A phenylalanine in a loop stood out among the many arginines of this site. The target was a nitroreductase family deazaflavin-dependent oxidoreductase from Cellulomonas, and a 79-residue minibinder met it with two helices.

Target sequence: MSPSPSSPPTGWRRWFYRAPLGLYRRGLGGMLGSGFVLLTHRGRVTGEPRQAVLEIVEREPTGALTVVAGFGPRTNWYLNVQAHPEVTTQVGKDERPARATVLGPDDAAERMVALAASRPRTARRIARSVGVPVPTGDGPMGSDQGWRAVGEQTLFVRFDPR

Starting binder: MTNEEKIKALEGLIKSLEDIEDEFNKEVQDIIDALEKAGKLTDEIHDFLDNLKTLFGLVIIDPKKQKIDEIIAEIKKQM

In silico complex, binder last:
Amino acid sequence: MSPSPSSPPTGWRRWFYRAPLGLYRRGLGGMLGSGFVLLTHRGRVTGEPRQAVLEIVEREPTGALTVVAGFGPRTNWYLNVQAHPEVTTQVGKDERPARATVLGPDDAAERMVALAASRPRTARRIARSVGVPVPTGDGPMGSDQGWRAVGEQTLFVRFDPR
Amino acid sequence: MTNEEKIKALEGLIKSLEDIEDEFNKEVQDIIDALEKAGKLTDEIHDFLDNLKTLFGLVIIDPKKQKIDEIIAEIKKQM
């Protein structure tokens, strides 16, 4: 008989949901450093808080954080923040209320060009996730047009601290 | 191996890790899609599966890519 760590005690479900938040703050936050945000978003039907770990692709002096819904428009946190744009962000120990805004395609294209210059591995991951060939930059149009095309297919979300 | 050949091999390992991540993400997304089509995709399951994709990239794939990048950078310093 394989040992089970425990039969589920009465509080196990509550511990399961709350323990990952503590683990994220101490374990993932420490390992991931300041390049990642722990997003607390709310279920669009239930209103219950839920957690997502997201890569920060741009950080502004105002404290605004930009991320990408790299798994597409049906990603649960992406759907939830559109219904409930008031969220909480945590970077390291810095936890702030914030408001989510989905960026329009022209803004997304400009940000993608900048991202390809500053974080080429992240830009490559995004291109792979949206199914657009990674721009090579050969020819008179250069790589900027290719990265703009990637950006137009990319779902950028900005979190503005309140 | 020359330092250039070592770097090329290491970049090949980076691409292999990216292919593994892409395949994992696709398989998990196929599960999400199948559950949705069957009317069995709850918010809890959806969040779990989306987070599983993210954590695989962050916990498994990215640290290996970072280590390979550090090795490439060290080789380049010797060139």

Structures and binding outcomes alike were computed rather than measured, each outcome being predicted from a modelled interface score. All mutations were in the binder, and each variant was built from and compared with the best design so far.

## Variant 1

E21A/K53V was far inferior to the start by the score. On binder helix 1, E21 had formed salt bridges with target R125 and R128, while K53 on helix 2 had rested against target F71. The shorter, neutral replacements probably gave up both charge pairing and reach, but the complex could not be modelled reliably.

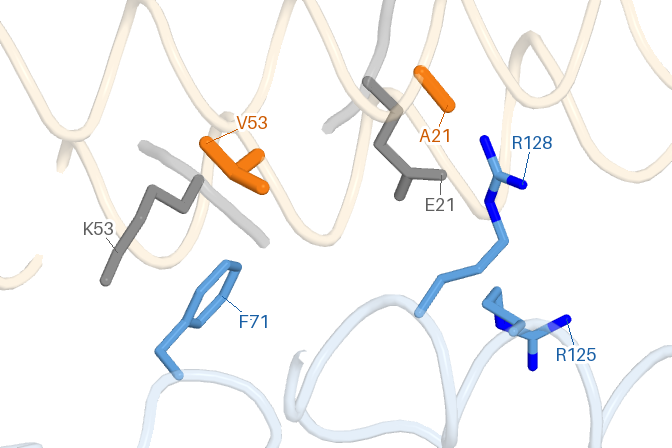
E21A/K53V with target F71, R125 and R128, showing old side chains in gray, new ones in orange and target residues in blue. Only one of the repeated predictions is pictured each time, with dashes for its possible hydrogen bonds; a bond that most other predictions lack is treated as absent in the text.

## Variant 2

E21R/N51D was predicted to diminish binding sharply. Binder N51, on helix 2, had donated a hydrogen bond to the backbone of target Q51, which aspartate normally cannot do. E21R also risked repelling the target arginines, although no dependable pose emerged to support either explanation.

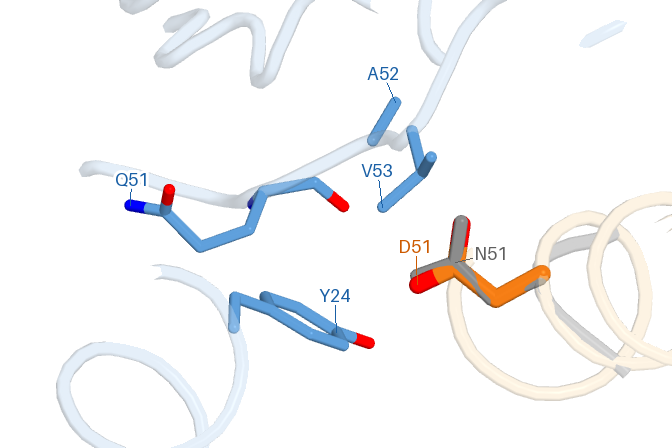
N51D, laid onto the earlier pose, with target Y24, Q51, A52 and V53.

## Variant 3

With I45T/K65Y the modelled interface improved, and both mutations were carried forward. On binder helix 2, K65 had sat near the like charges of target R125 and R128, whereas Y65 lay against target R121. Position 45 made no lasting contact either way, so trading repulsion for aromatic packing seemed the likelier cause, though it was never isolated. Elsewhere, binder L58 gained contact with target E55, and binder H46 lost a hydrogen bond to the target R74 backbone.

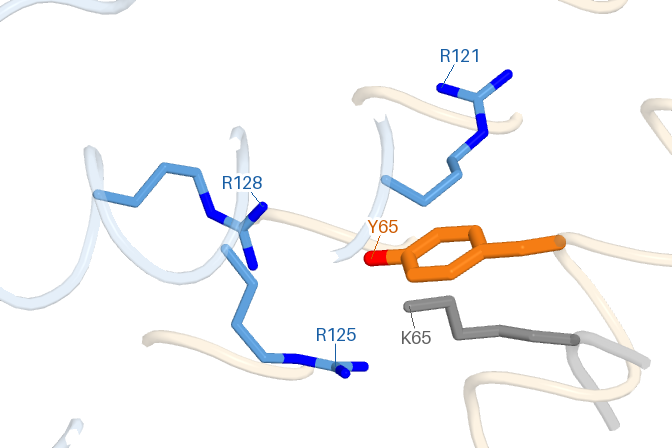
K65Y with target R121, R125 and R128.

## Variant 4

D22W/L55F/D69Y was predicted to be strongly deleterious. Binder D22 and D69 had paired with target R128 and R121, respectively, and binder L55 had touched target V53. The new placement was uncertain, and either lost charge or added aromatic bulk could have been responsible.

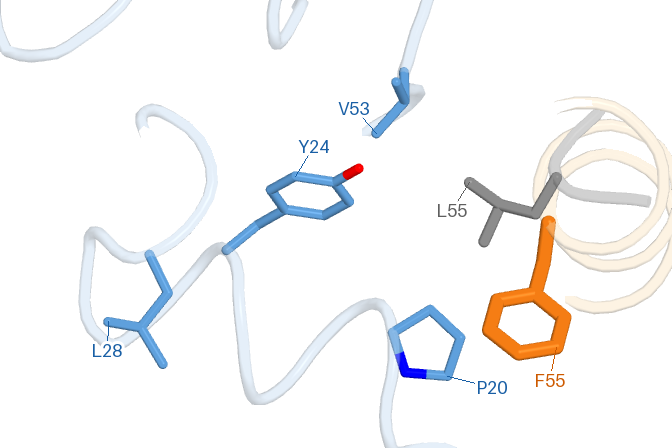
L55F with target P20, Y24, L28 and V53.

## Variant 5

The modelled interface deteriorated greatly with I14L/N51S/K53L. The binder shifted, and its S51 only grazed target P20, whereas N51 had hydrogen-bonded to the backbone of target Q51 and V53. Serine was perhaps too short to reach that strand. Binder L53 still met target F71, but target R121 lost its contact with binder position 14 and exchanged binder D69 for D62 as its salt-bridge partner.

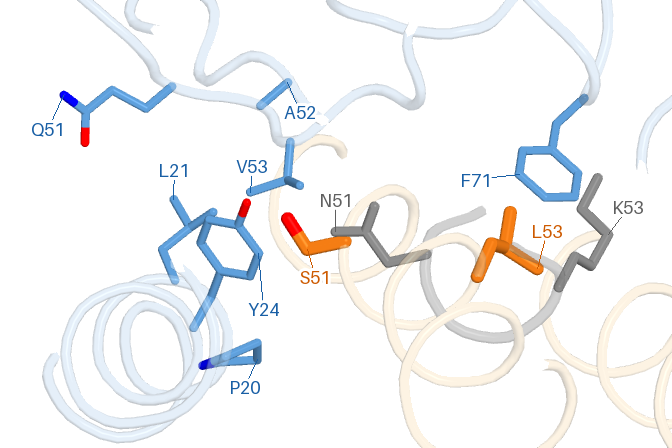
N51S/K53L with target P20, Q51, V53 and F71.

## Variant 6

I14L/E21H/T45S scored far below the best design so far. Binder L14 again missed target R121, suggesting that isoleucine's shape mattered. Binder H21, probably neutral, merely brushed target R125 in place of two salt bridges, and binder E18 lost its packing against target R128. Position 45 remained out of contact.

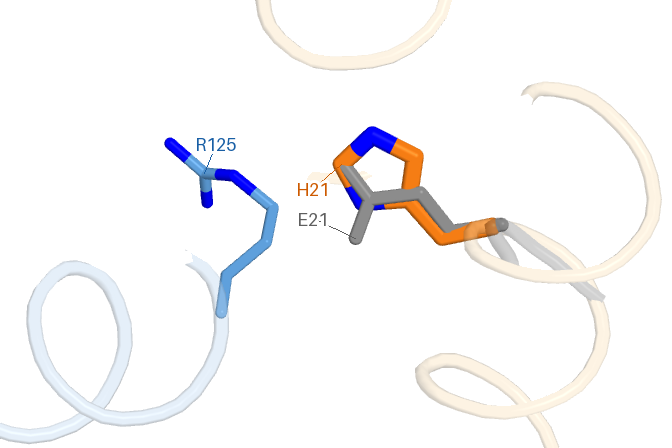
E21H with target R125, the old binder laid onto the new pose.

## Variant 7

D33S/K53N/L55Q was predicted to diminish binding. Serine removed the salt bridge from binder position 33 to target R74, while binder N53 stayed against target F71. Binder position 55 switched from target V53 to P20, perhaps because a polar amide suited the valine less well than leucine had.

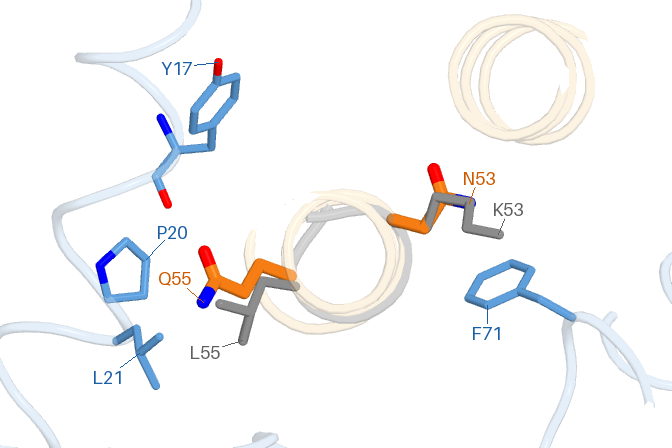
K53N/L55Q with target Y17, P20, L21 and F71, the old binder laid onto the new pose.

## Variant 8

For H46F/D62N, the prediction was a large loss of binding. Binder H46 had leaned on target N76, and binder D62 had paired with target R125 despite the nearby target E55. That attraction may have outweighed the repulsion, but the pose was unresolved and the two mutations could not be separated.

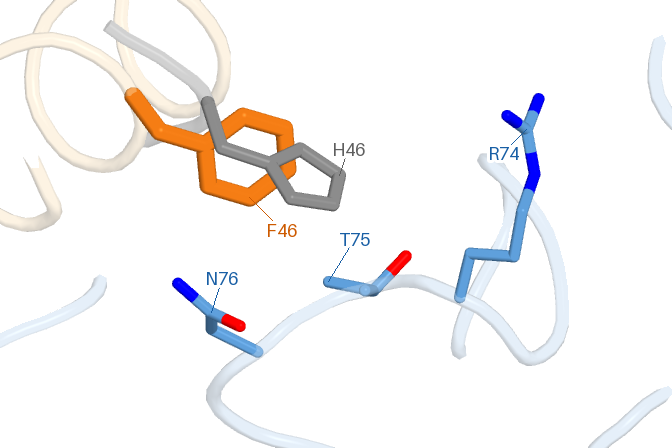
H46F with target R74, T75 and N76.

## Variant 9

K53R/L55N was inferior by the score. Binder R53 kept the contact with target F71, while binder N55 traded packing against target V53 for a hydrogen bond to the target Y17 backbone. As with L55Q, the new contact may not have repaid the loss of a hydrophobic side chain.

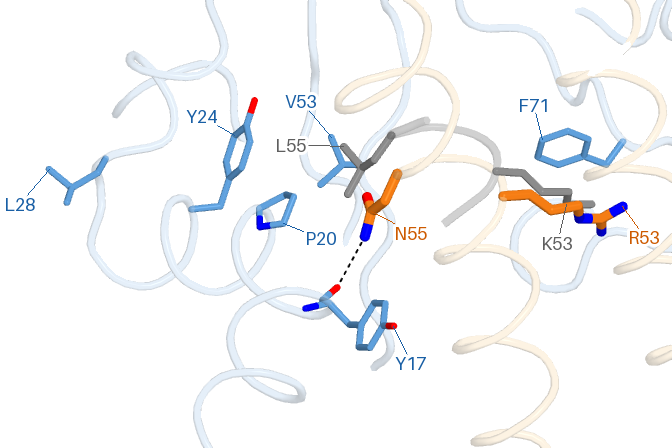
K53R/L55N with target Y17, P20, V53 and F71.

## Variant 10

L58Y/I61E made the modelled interface deteriorate severely. On binder helix 2, L58 had nestled against target F36 and E55, while I61 had only skimmed target R125. Tyrosine may have crowded that patch, or the added acid may have repelled target E55, but no trustworthy pose settled the matter.

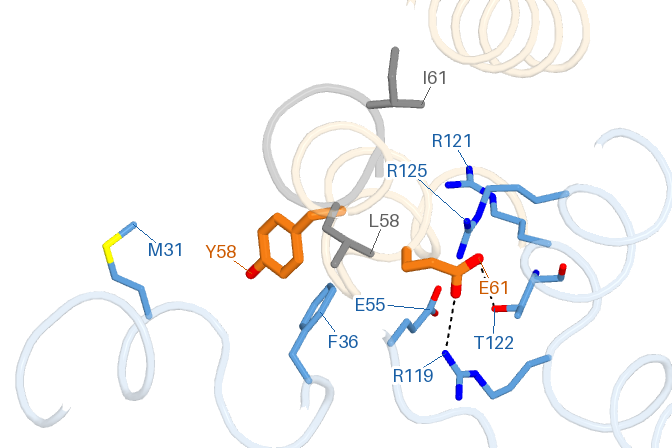
L58Y/I61E with target F36, E55, R121 and R125.

## Variant 11

D22Q/T42D was predicted to be highly deleterious. Binder T42, in a loop, had made no steady target contact, whereas binder D22 had paired with target R128. Losing that charge was a plausible cause, as with D22W, though the binder could not be placed reliably and an effect on its loop remained possible.

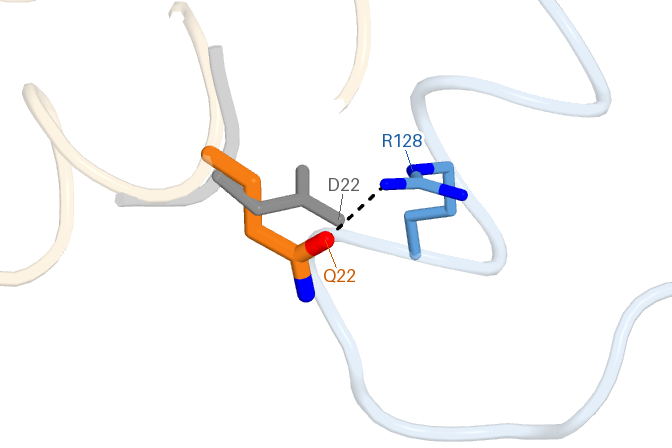
D22Q with target R128.

## Variant 12

Predicted binding diminished with T54A/D62L. Alanine loosened the contact between binder position 54 and target V53. Binder L62 found target F36 but gave up the salt bridge to target R125, and binder D47 lost its salt bridge to target R50 and hydrogen bond to target N76. The new packing apparently did not compensate.

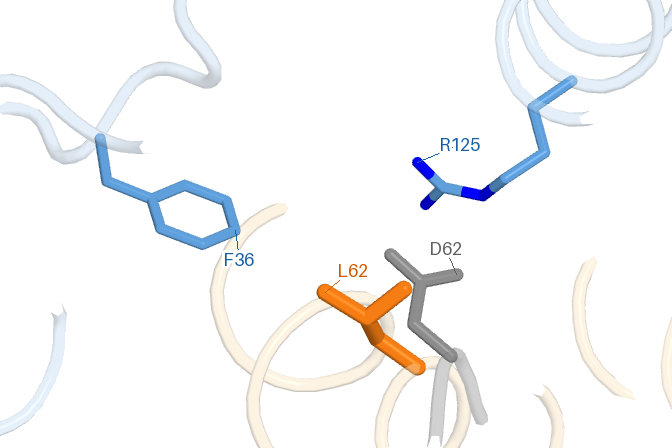
D62L with target F36 and R125.

## Variant 13

By the score, E21S/K53T was greatly inferior. Like E21A/K53V, it shortened and neutralized the side chains facing target R125, R128 and F71, and left no convincing pose. Small polar residues seemed no better suited to this pair of positions than small nonpolar ones.

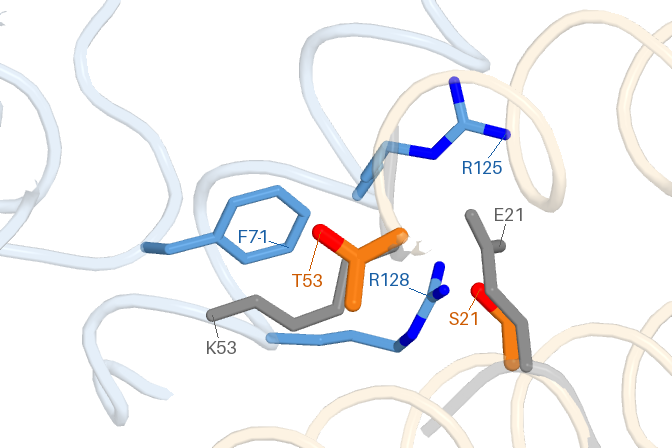
E21S/K53T, laid onto the earlier pose, with target F71, R125 and R128.

## Variant 14

E21R/H46V was predicted to be deleterious. Binder R21 lay against target R125, with like charges replacing the salt bridges, and binder V46 scarcely reached target N76. The binder moved, and its E11 picked up a salt bridge to target R121, apparently too little to offset the losses.

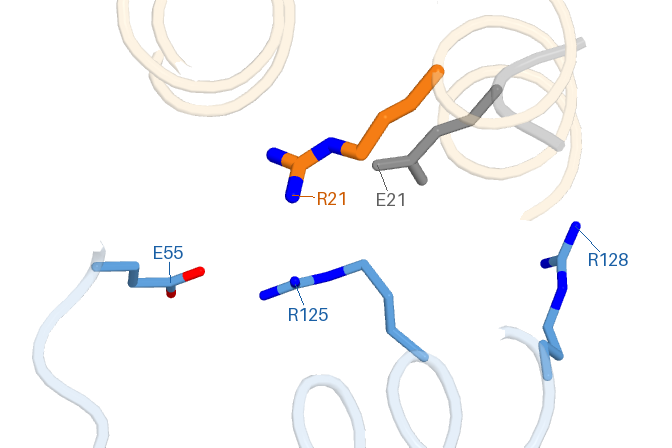
E21R with target E55, R125 and R128.

## Variant 15

With E21Q/E36Y the modelled interface deteriorated sharply. Binder Q21 made only glancing contact with target R125 and R128, and tyrosine removed the salt bridge from binder position 36 to target R74. Binder D62 also lost its bridge to target R125. Because glutamine nearly matches glutamate in size, charge seemed important at 21, though E36Y may have shared the blame.

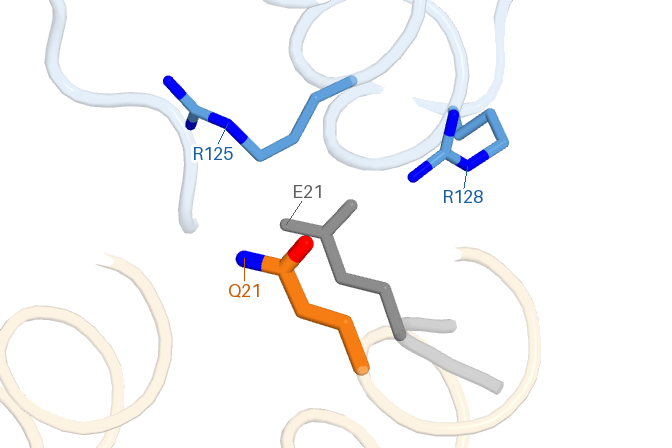
E21Q with target R125 and R128.

## Variant 16

I31L/D33E/K53R was predicted to boost binding, and all three mutations were kept. On binder helix 1, neither L31 nor E33 held a target contact, so the salt bridge from D33 to target R74 was gone. Binder R53 stayed on target F71, where binder D50 replaced N25 as a neighbour, and binder D43 gained a backbone hydrogen bond with target R50. These contacts did not clearly explain the gain, and K53R had also appeared in an inferior variant, so no single mutation earned the credit.

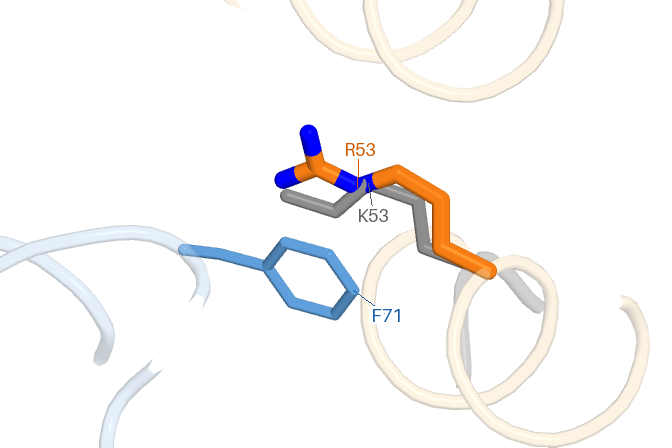
K53R with target F71.

## Variant 17

D47T/L55V/D69P was far inferior by the score. Binder D47 had engaged target R50 and N76, binder D69 had paired with target R121, and binder L55 had by then only grazed target V53. The pose was too uncertain to read, but losing two acids and putting proline into helix 2 were both plausible costs.

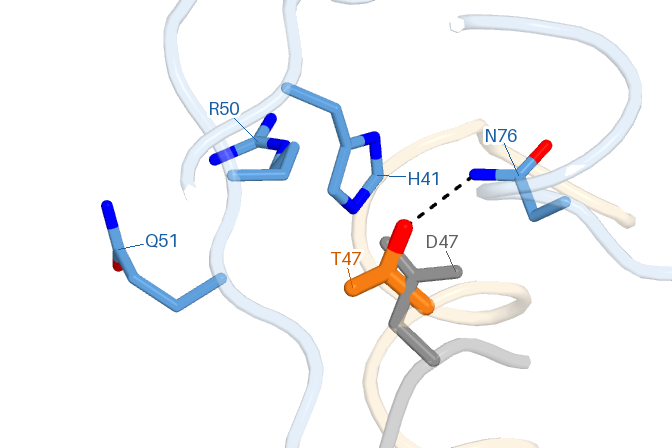
D47T with target H41, R50, Q51 and N76.

## The final design

The best design overall was variant 16, carrying I31L/D33E/I45T/K53R/K65Y. It was far superior to the start by the score, and its interface was predicted with confidence.

Final binder: MTNEEKIKALEGLIKSLEDIEDEFNKEVQDLIEALEKAGKLTDETHDFLDNLRTLFGLVIIDPKYQKIDEIIAEIKKQM

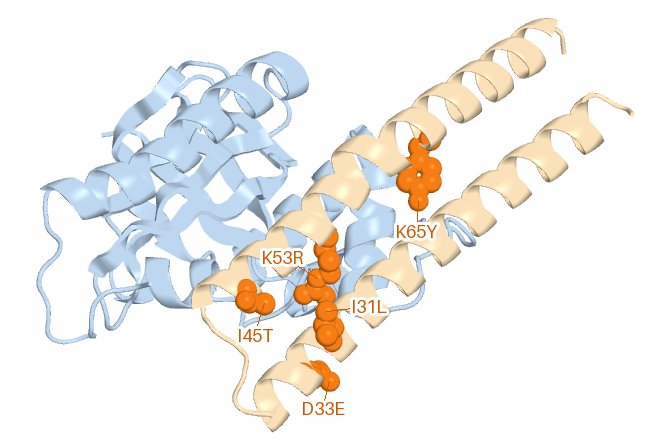
The final complex, with the target in pale blue, the binder in pale orange and side chains differing from the start as orange spheres.

## What the target wanted

The predictions favored acids facing the target's arginines: binder E18, E21 and D22 at the target's R124, R125 and R128 cluster, with binder E36, D47, D62 and D69 at target R74, R50, R125 and R121, respectively. They also favored binder I14 and Y65 against target R121, an asparagine at binder 51 to bond with the target strand, and a long arginine or lysine at binder 53 on target F71. Binder T54, L58 and V59 covered the hydrophobic patch of target V53 and F36.

Since mutations always came in groups, each preference remained an inference. Taken together, the predictions argued against neutralizing the paired acids, placing positive charge near target R125, shortening binder 53, making binder 55 polar or enlarging binder 58.